Target, an NfeD family protein from Enterobacteriaceae (possibly a single domain of it): LLAAWLWWRWLARRVREQKPTDSRLNQRGQQLVGRRLMLDAALVNGRGHMRVGASSWPVCADEDLRAGTHVEVIAVEGITLRIRAV

Starting binder, a nanobody (VHH): DVQLQESGGGSVQAGGSLTLSCTASGLTSGNYYMGWYRQAPGKERELIATISSSGNPNYKDSVQGRFIITRDNTGDNTKSTVTLQMNRLKPEDTAVYYCNTISTRTGKETWGQGTRVTVSS

The two are predicted to dock like this:
């Protein structure tokens, strides 16, 4: 009886502590919101990619930006990071 | 020119809630991101939340799950109101909070004058 009760308590705790189901790629991009970075390649038609750590992220802005521009991530639009010059 | 009016700051005990409001007027055609930044004493100003013209919110990790940004785009396209509901406030949330707008057409920014939020333990 005690062992079954302890198993029940362990199971109830496990279910309540399970990881949120929103650990998708969008959640990884959301961790970049507010981060300031330097653009490592120019944007073409307001789009390009930016290296963040070891990863390359698609980015967009409201106009073309040159490499070397300091930018801030202001939003995640799907898998694309919206950036602004700072 | 875009003009911003902020309201809703004040003092609260830890665990409490506050609501900030920001109304942008003078918006032209096109889309604007609106957002909230804050600057604590001795710290750099940091972005905490943004919201697109279609109502899609984005949050810095430190406020995710506690703060809720919403935007009212009904009616007049020259005005938009953004609300920041701040729940489960902590002393580390003490800062001057600034509303801003960023035109997605031009990248032009407009900043509010700031509203003080103090959270006591």
């Amino acid at each position: 009886l005690l062992a079954a009760w302890l198993w029940w308590r362990w199971l109830a705790r496990r279910v309540r502590e399970q990881k949120p189901t929103d650990s998708r790629l969008n959640q990884r991009g959301q961790q970049l919101v507010g981060r300031r970075l330097m653009l490592d390649a120019a944007l073409v038609n307001g789009r390009g990619h930016m290296r963040v750590g070891a990863s390359s992220w698609p980015v967009c802005a409201d106009e073309d930006l040159r490499a070397g521009t300091h930018v801030e991530v202001i939003a995640v639009e799907g898998i694309t990071l919206r950036i602004r010059a700072v | 020119d875009v003009q911003l009016q902020e309201s809703g700051g004040g003092s609260v005990q830890a665990g409490g809630s506050l609501t900030l409001s920001c109304t942008a007027s003078g918006l032209t055609s096109g889309n604007y991101y609106m957002g909230w930044y804050r600057q604590a004493p001795g710290k750099e100003r940091e972005l905490i939340a943004t919201i697109s013209s279609s109502g899609n919110p984005n949050y810095k990790d430190s406020v995710q799950g506690r703060f809720i940004i919403t935007r009212d785009n009904t009616g007049d396209n020259t005005k938009s109101t953004v609300t920041l509901q701040m729940n489960r406030l902590k002393p580390e949330d003490t800062a001057v909070y600034y509303c801003n707008t960023i035109s997605t057409r031009t990248g032009k920014e407009t900043w509010g004058q700031g509203t003080r939020v103090t959270v006591s333990s």

The site lay mostly on the target's strands, at G34–R36, E72–E77 and R82–A85, along with helical Q30 and Q31 and loop residues V33, D62, E63 and L65. Every structure and binding effect described here was computed, and none was measured.

Residues were numbered sequentially along each chain, not by an antibody scheme. Each variant was made from, and compared with, the parent sequence, meaning the best design up to that point. The starting nanobody had no reliable pose on the target.

## Variant 1: N58I

N58I in the binder was predicted to give poorer binding than the parent sequence. It replaced a polar amide in CDR2 with a branched hydrocarbon. Neither version docked reliably, so there were no contacts to explain the drop.

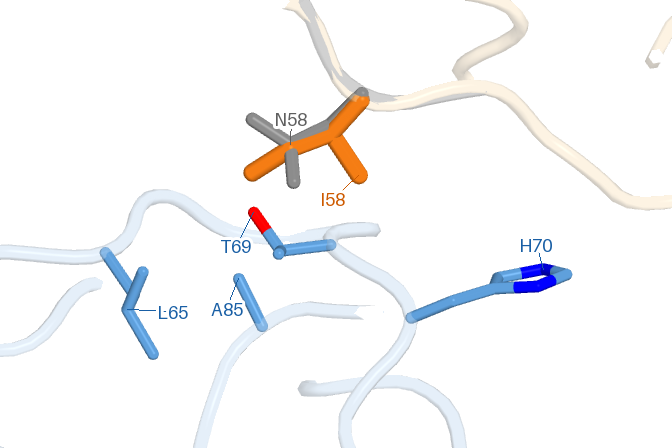
N58I near target L65, T69, H70 and A85, with the parent overlaid on the variant's pose and, as in all close-ups, the old side chain gray, the new one orange and target residues blue. In every panel, a dashed line is a polar contact in that particular model; some don't hold up in repeat predictions, and the text doesn't count them.

## Variant 2: S103H

The S103H variant, modelled with the target, was seemingly a weaker binder. Trading a small CDR3 hydroxyl for an imidazole ring left the pose unresolved and the cause unclear.

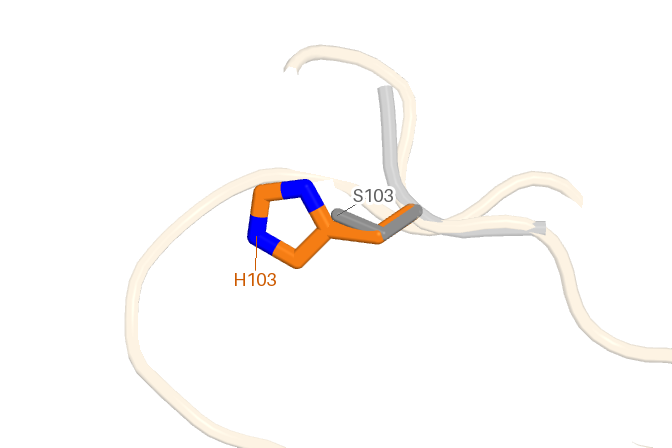
S103H, with the parent overlaid and no target residue close enough to draw.

## Variant 3: N58Y

My guess from the prediction was that N58Y weakened binding. An aromatic ring at this CDR2 position, like isoleucine before it, produced no trustworthy pose. Asparagine stayed.

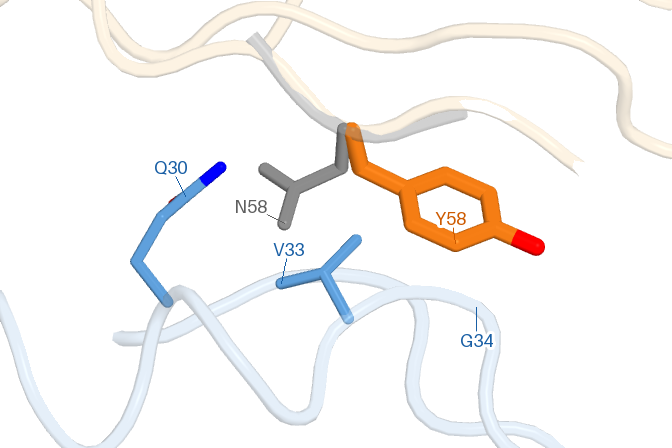
N58Y near target Q30, V33 and G34, with the parent overlaid.

## Variant 4: Y33S

With Y33S, the binder was expected to do worse than the parent sequence. The mutation removed a large ring from CDR1, but with both poses uncertain I could not tie the loss to a contact.

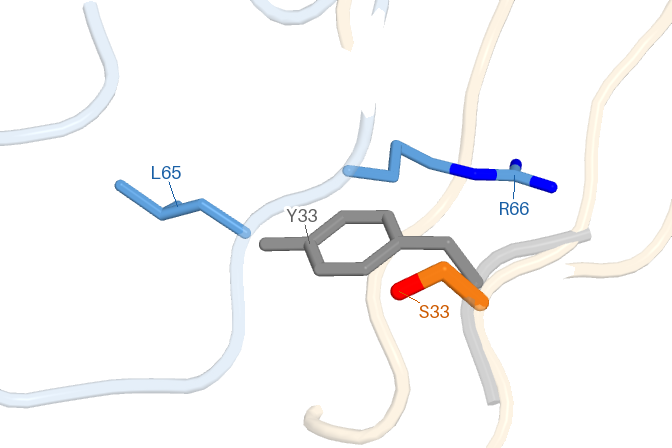
Y33S near target L65 and R66, with the parent overlaid.

## Variant 5: G107R/E109D

The modelled G107R/E109D variant appeared to bind more weakly. It put a long cation in place of a flexible CDR3 glycine and shortened a nearby acid. The pose remained uncertain, and the two effects could not be separated.

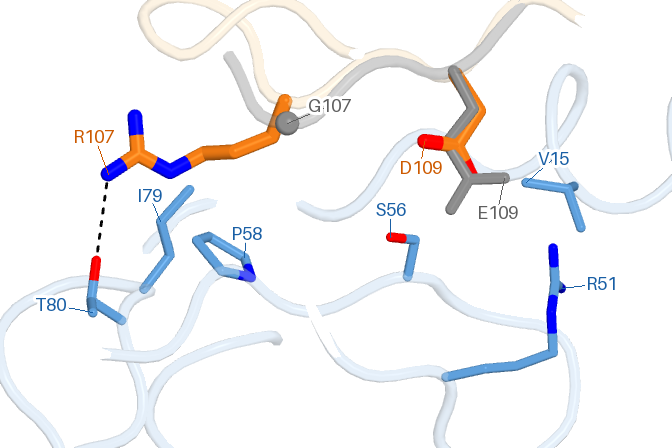
G107R/E109D near target V15, R51, S56, P58, I79 and T80, with the parent overlaid.

## Variant 6: P57S

I read the prediction for P57S as leaving binding about unchanged. Replacing proline can loosen a backbone, but this CDR2 mutation brought no dependable pose, and the parent sequence was kept.

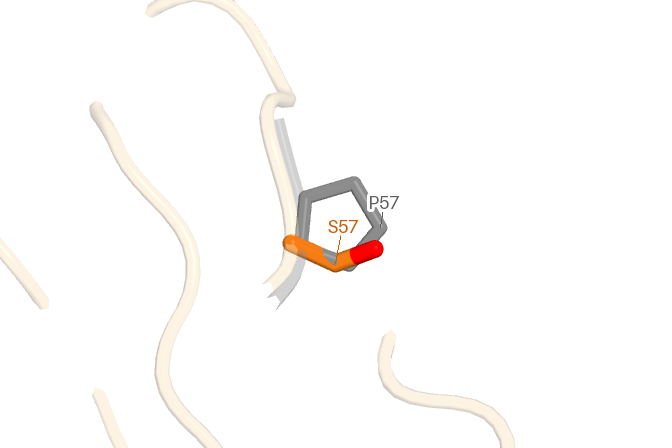
P57S, with the parent overlaid and no target residue close enough to draw.

## Variant 7: S103R/T104M

S103R/T104M gave what was predicted to be a better binder, and it became the parent sequence. The nanobody now had a credible pose. In CDR3, M104 lay against target D62, I74 and R82, while R103 made no consistent contact.

Methionine's flexible, nonpolar chain could suit both the isoleucine and the carbon stems of the charged residues. Since the mutations came together, however, neither could take the credit alone.

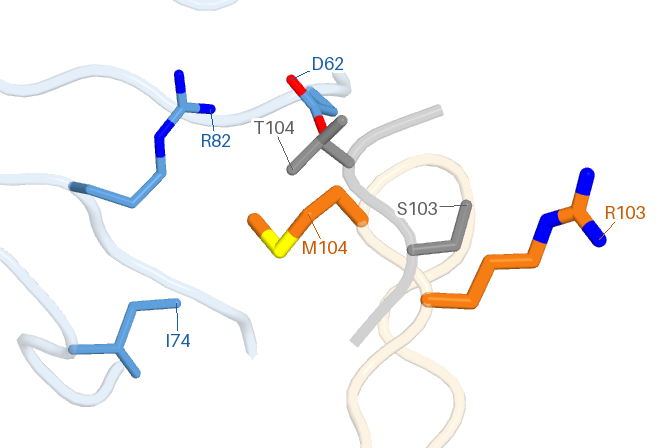
S103R/T104M with target D62, I74 and R82.

## Variant 8: I102Q/T106M

In the modelled complex, I102Q/T106M seemed to weaken binding. In the parent's CDR3, I102 had rested against target I74 and R84, and T106 had grazed target E63. The variant had no reliable pose. A polar amide may have suited the nonpolar contact poorly, but losing the threonine could also have mattered.

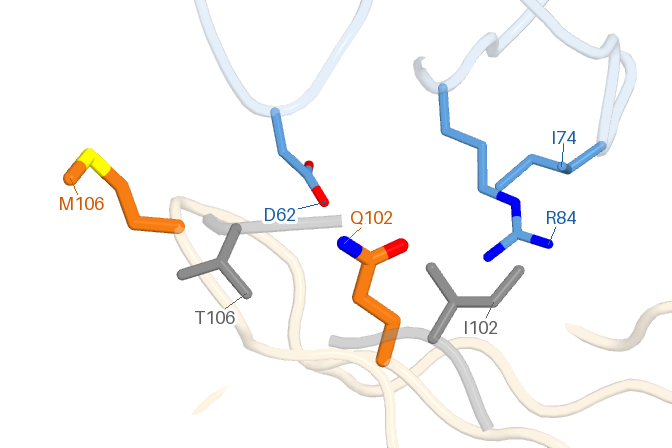
I102Q/T106M with target D62, I74 and R84.

## Variant 9: E109V

Going by the prediction, my guess was that E109V greatly weakened binding. Binder E109, in CDR3, had formed a salt bridge with target R84. Valine has no charge to offer an arginine, and the pose became uncertain, suggesting that the ion pair helped hold the nanobody in place.

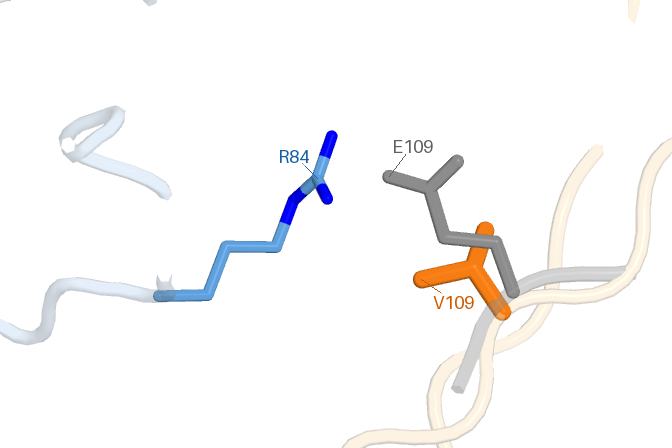
E109V near target R84, with the variant overlaid on the parent's pose.

## Variant 10: Y33E

Y33E made for a far poorer predicted binder than the parent sequence. Binder Y33 had covered target I74 and A75 and hydrogen-bonded to target E77. With glutamate, no convincing pose remained. The mutation removed the ring and would have put an acid near E77, both plausible reasons for the loss.

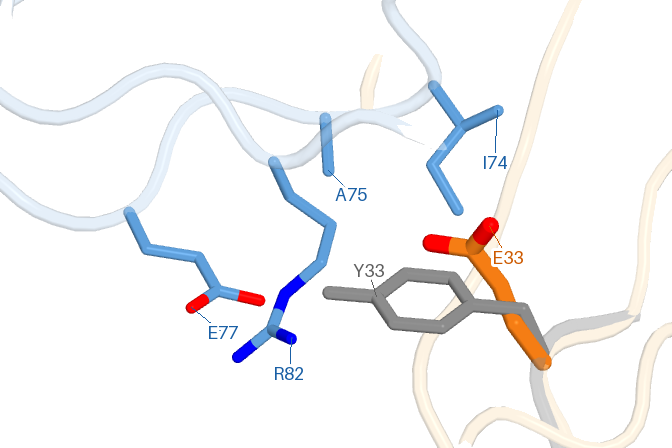
Y33E near target I74, A75, E77 and R82, with the variant overlaid on the parent's pose.

## Variant 11: E109D

The E109D variant, modelled with the target, looked a far stronger binder and became the parent sequence. Aspartate kept the salt bridge to target R84, and the backbone of binder T106 gained a hydrogen bond to target E63. I inferred that the shorter acid let CDR3 sit more favorably while preserving the charge that valine had lacked.

The same mutation had been part of variant 5, but there it came with G107R and without S103R/T104M, so either difference could explain the contrast.

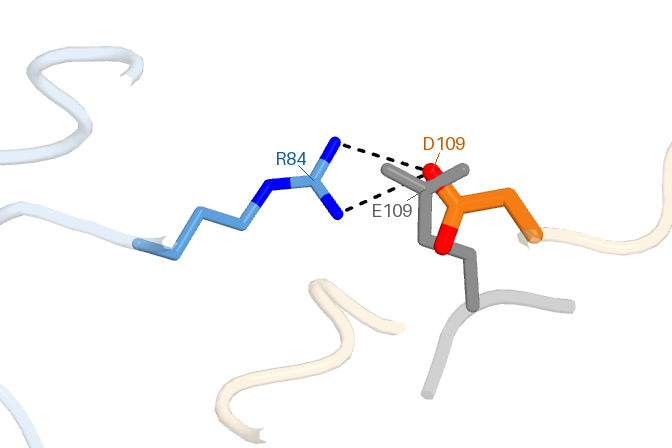
E109D with target R84.

## Variant 12: M104V

I took the prediction to mean that M104V weakened binding. In this parent, M104 had leaned against target D62 and R82, whereas valine only brushed target R84. Both side chains are nonpolar, so methionine's reach and flexibility probably made the difference.

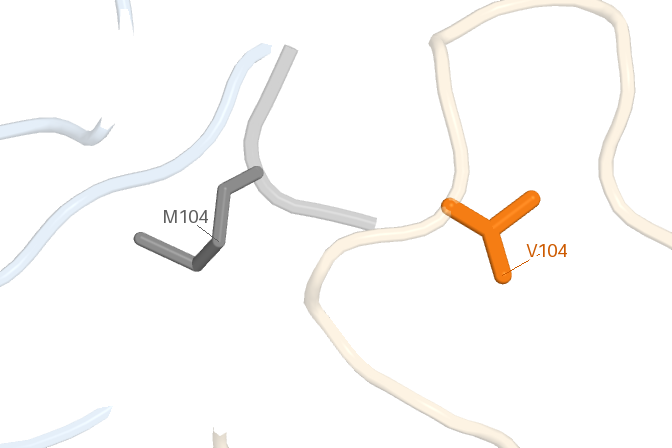
M104V, with the parent overlaid and no target residue close enough to draw.

## Variant 13: Y33S

Y33S, tried again in the current parent sequence, was predicted to bind far more poorly. Binder Y33 had contacted target I74, A75 and R82 and hydrogen-bonded to E77, and the serine variant had no dependable pose. Serine keeps a hydroxyl but lacks the ring's surface and reach. Since it is neutral, the earlier loss with glutamate was probably more than a matter of charge repulsion.

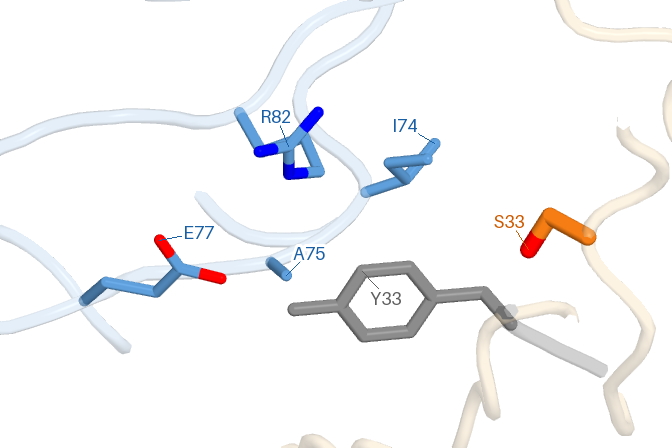
Y33S with target I74, A75, E77 and R82.

## Variant 14: S53K

Modelled in the complex, the S53K variant was seemingly a stronger binder, and it was carried forward as the parent sequence. Neither serine nor lysine at this CDR2 position made lasting contact with the target, so the contacts did not explain the gain.

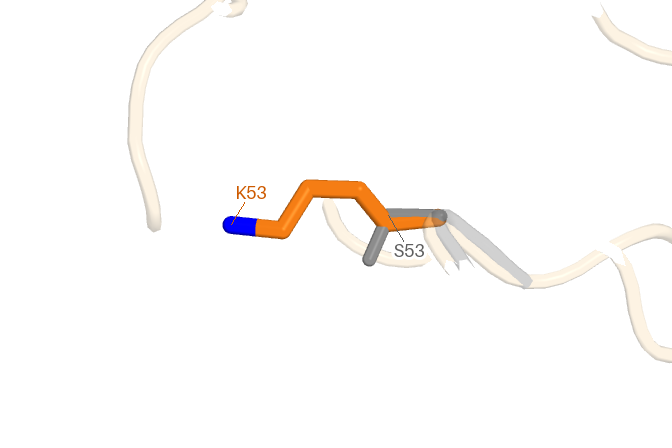
S53K, with the parent overlaid and no target residue close enough to draw.

## Variant 15: R105Y

My guess from the model was that R105Y left binding much the same. In CDR3, R105 had hydrogen-bonded to the backbone of target D62 and lain against target E63. Tyrosine kept only the E63 contact, which suggested that the charge and hydrogen bond were dispensable when another large side chain filled the space. The parent sequence kept arginine.

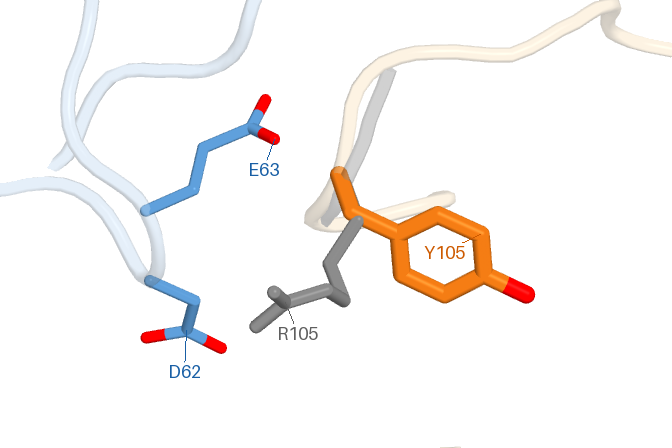
R105Y with target D62 and E63.

## Variant 16: I102F

With I102F, the binder was expected to be far poorer than the parent sequence. Phenylalanine still met target I74 and R84, but its CDR3 neighbors suffered. Binder R103 lost its backbone hydrogen bond to target R84, M104 came away from target I74, and R105 from target E63. The larger ring probably displaced the loop, so keeping a residue's own contacts was not enough.

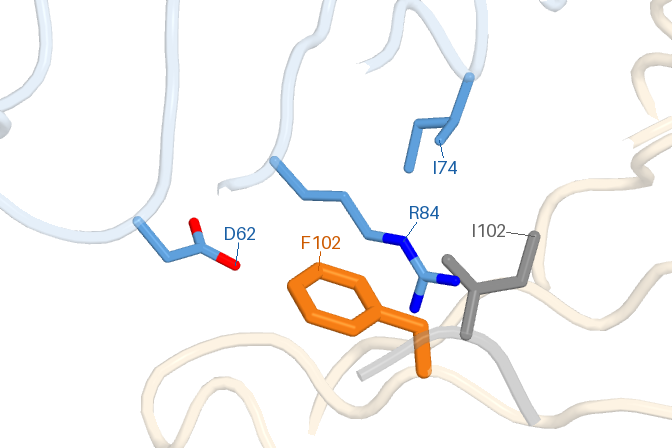
I102F with target D62, I74 and R84.

## Variant 17: Y59S

The modelled Y59S variant appeared to be a much weaker binder. Tyrosine and serine at this CDR2 position both made only glancing contact with target Q30 and V33, leaving the loss unexplained. The ring may have supported the nanobody's own structure.

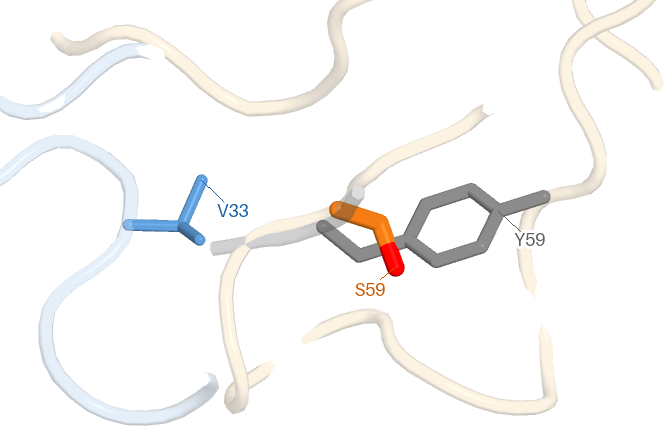
Y59S with target V33.

## The resulting design

The best design was variant 14, which carried S53K/S103R/T104M/E109D. It had a confidently modelled interface and was predicted to bind far better than the starting nanobody.

Final sequence: DVQLQESGGGSVQAGGSLTLSCTASGLTSGNYYMGWYRQAPGKERELIATISKSGNPNYKDSVQGRFIITRDNTGDNTKSTVTLQMNRLKPEDTAVYYCNTIRMRTGKDTWGQGTRVTVSS

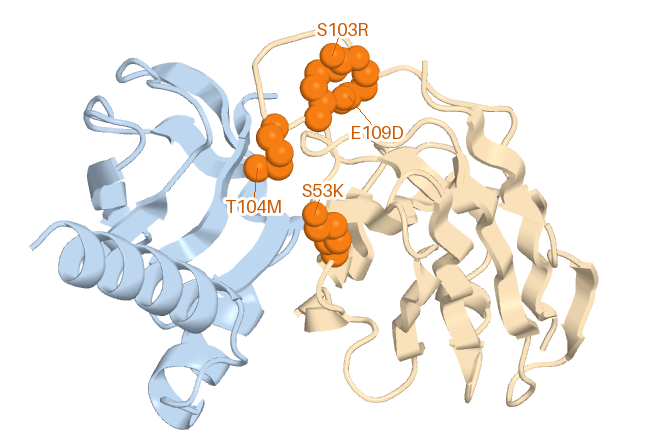
The whole final complex, with the target pale blue, the binder pale orange and the side chains that differ from the start as orange spheres.

## What the target wants

The predictions favored nonpolar cover around target I74, supplied by binder Y33, L47, T50, I102 and M104. Among the residues tried, position 33 did best with tyrosine, whose ring spanned the patch while its hydroxyl reached target E77. Position 102 did best with compact isoleucine, and position 104 with long, flexible methionine.

They also favored an acid at binder position 109 facing target R84, with aspartate ahead of glutamate. R84 made further hydrogen bonds with binder Y37 and the R103 backbone. Along the target's D62–E63 loop, binder T106 hydrogen-bonded to E63, and position 105 accepted either arginine or tyrosine.

Elsewhere, binder N58 hydrogen-bonded to target Q30 and the V76 backbone, although its replacements were tested only before a pose emerged. Further contacts, never tested by mutation, joined binder Y37 to target E72, binder T50 to the target I74 backbone, and binder D61 to target Q31. Binder K53 and Y59 were preferred for reasons the contacts did not reveal.

The predictions argued against removing the ring at binder position 33 or 59, losing the charge at 109, shortening 104, or crowding 102 with an aromatic side chain.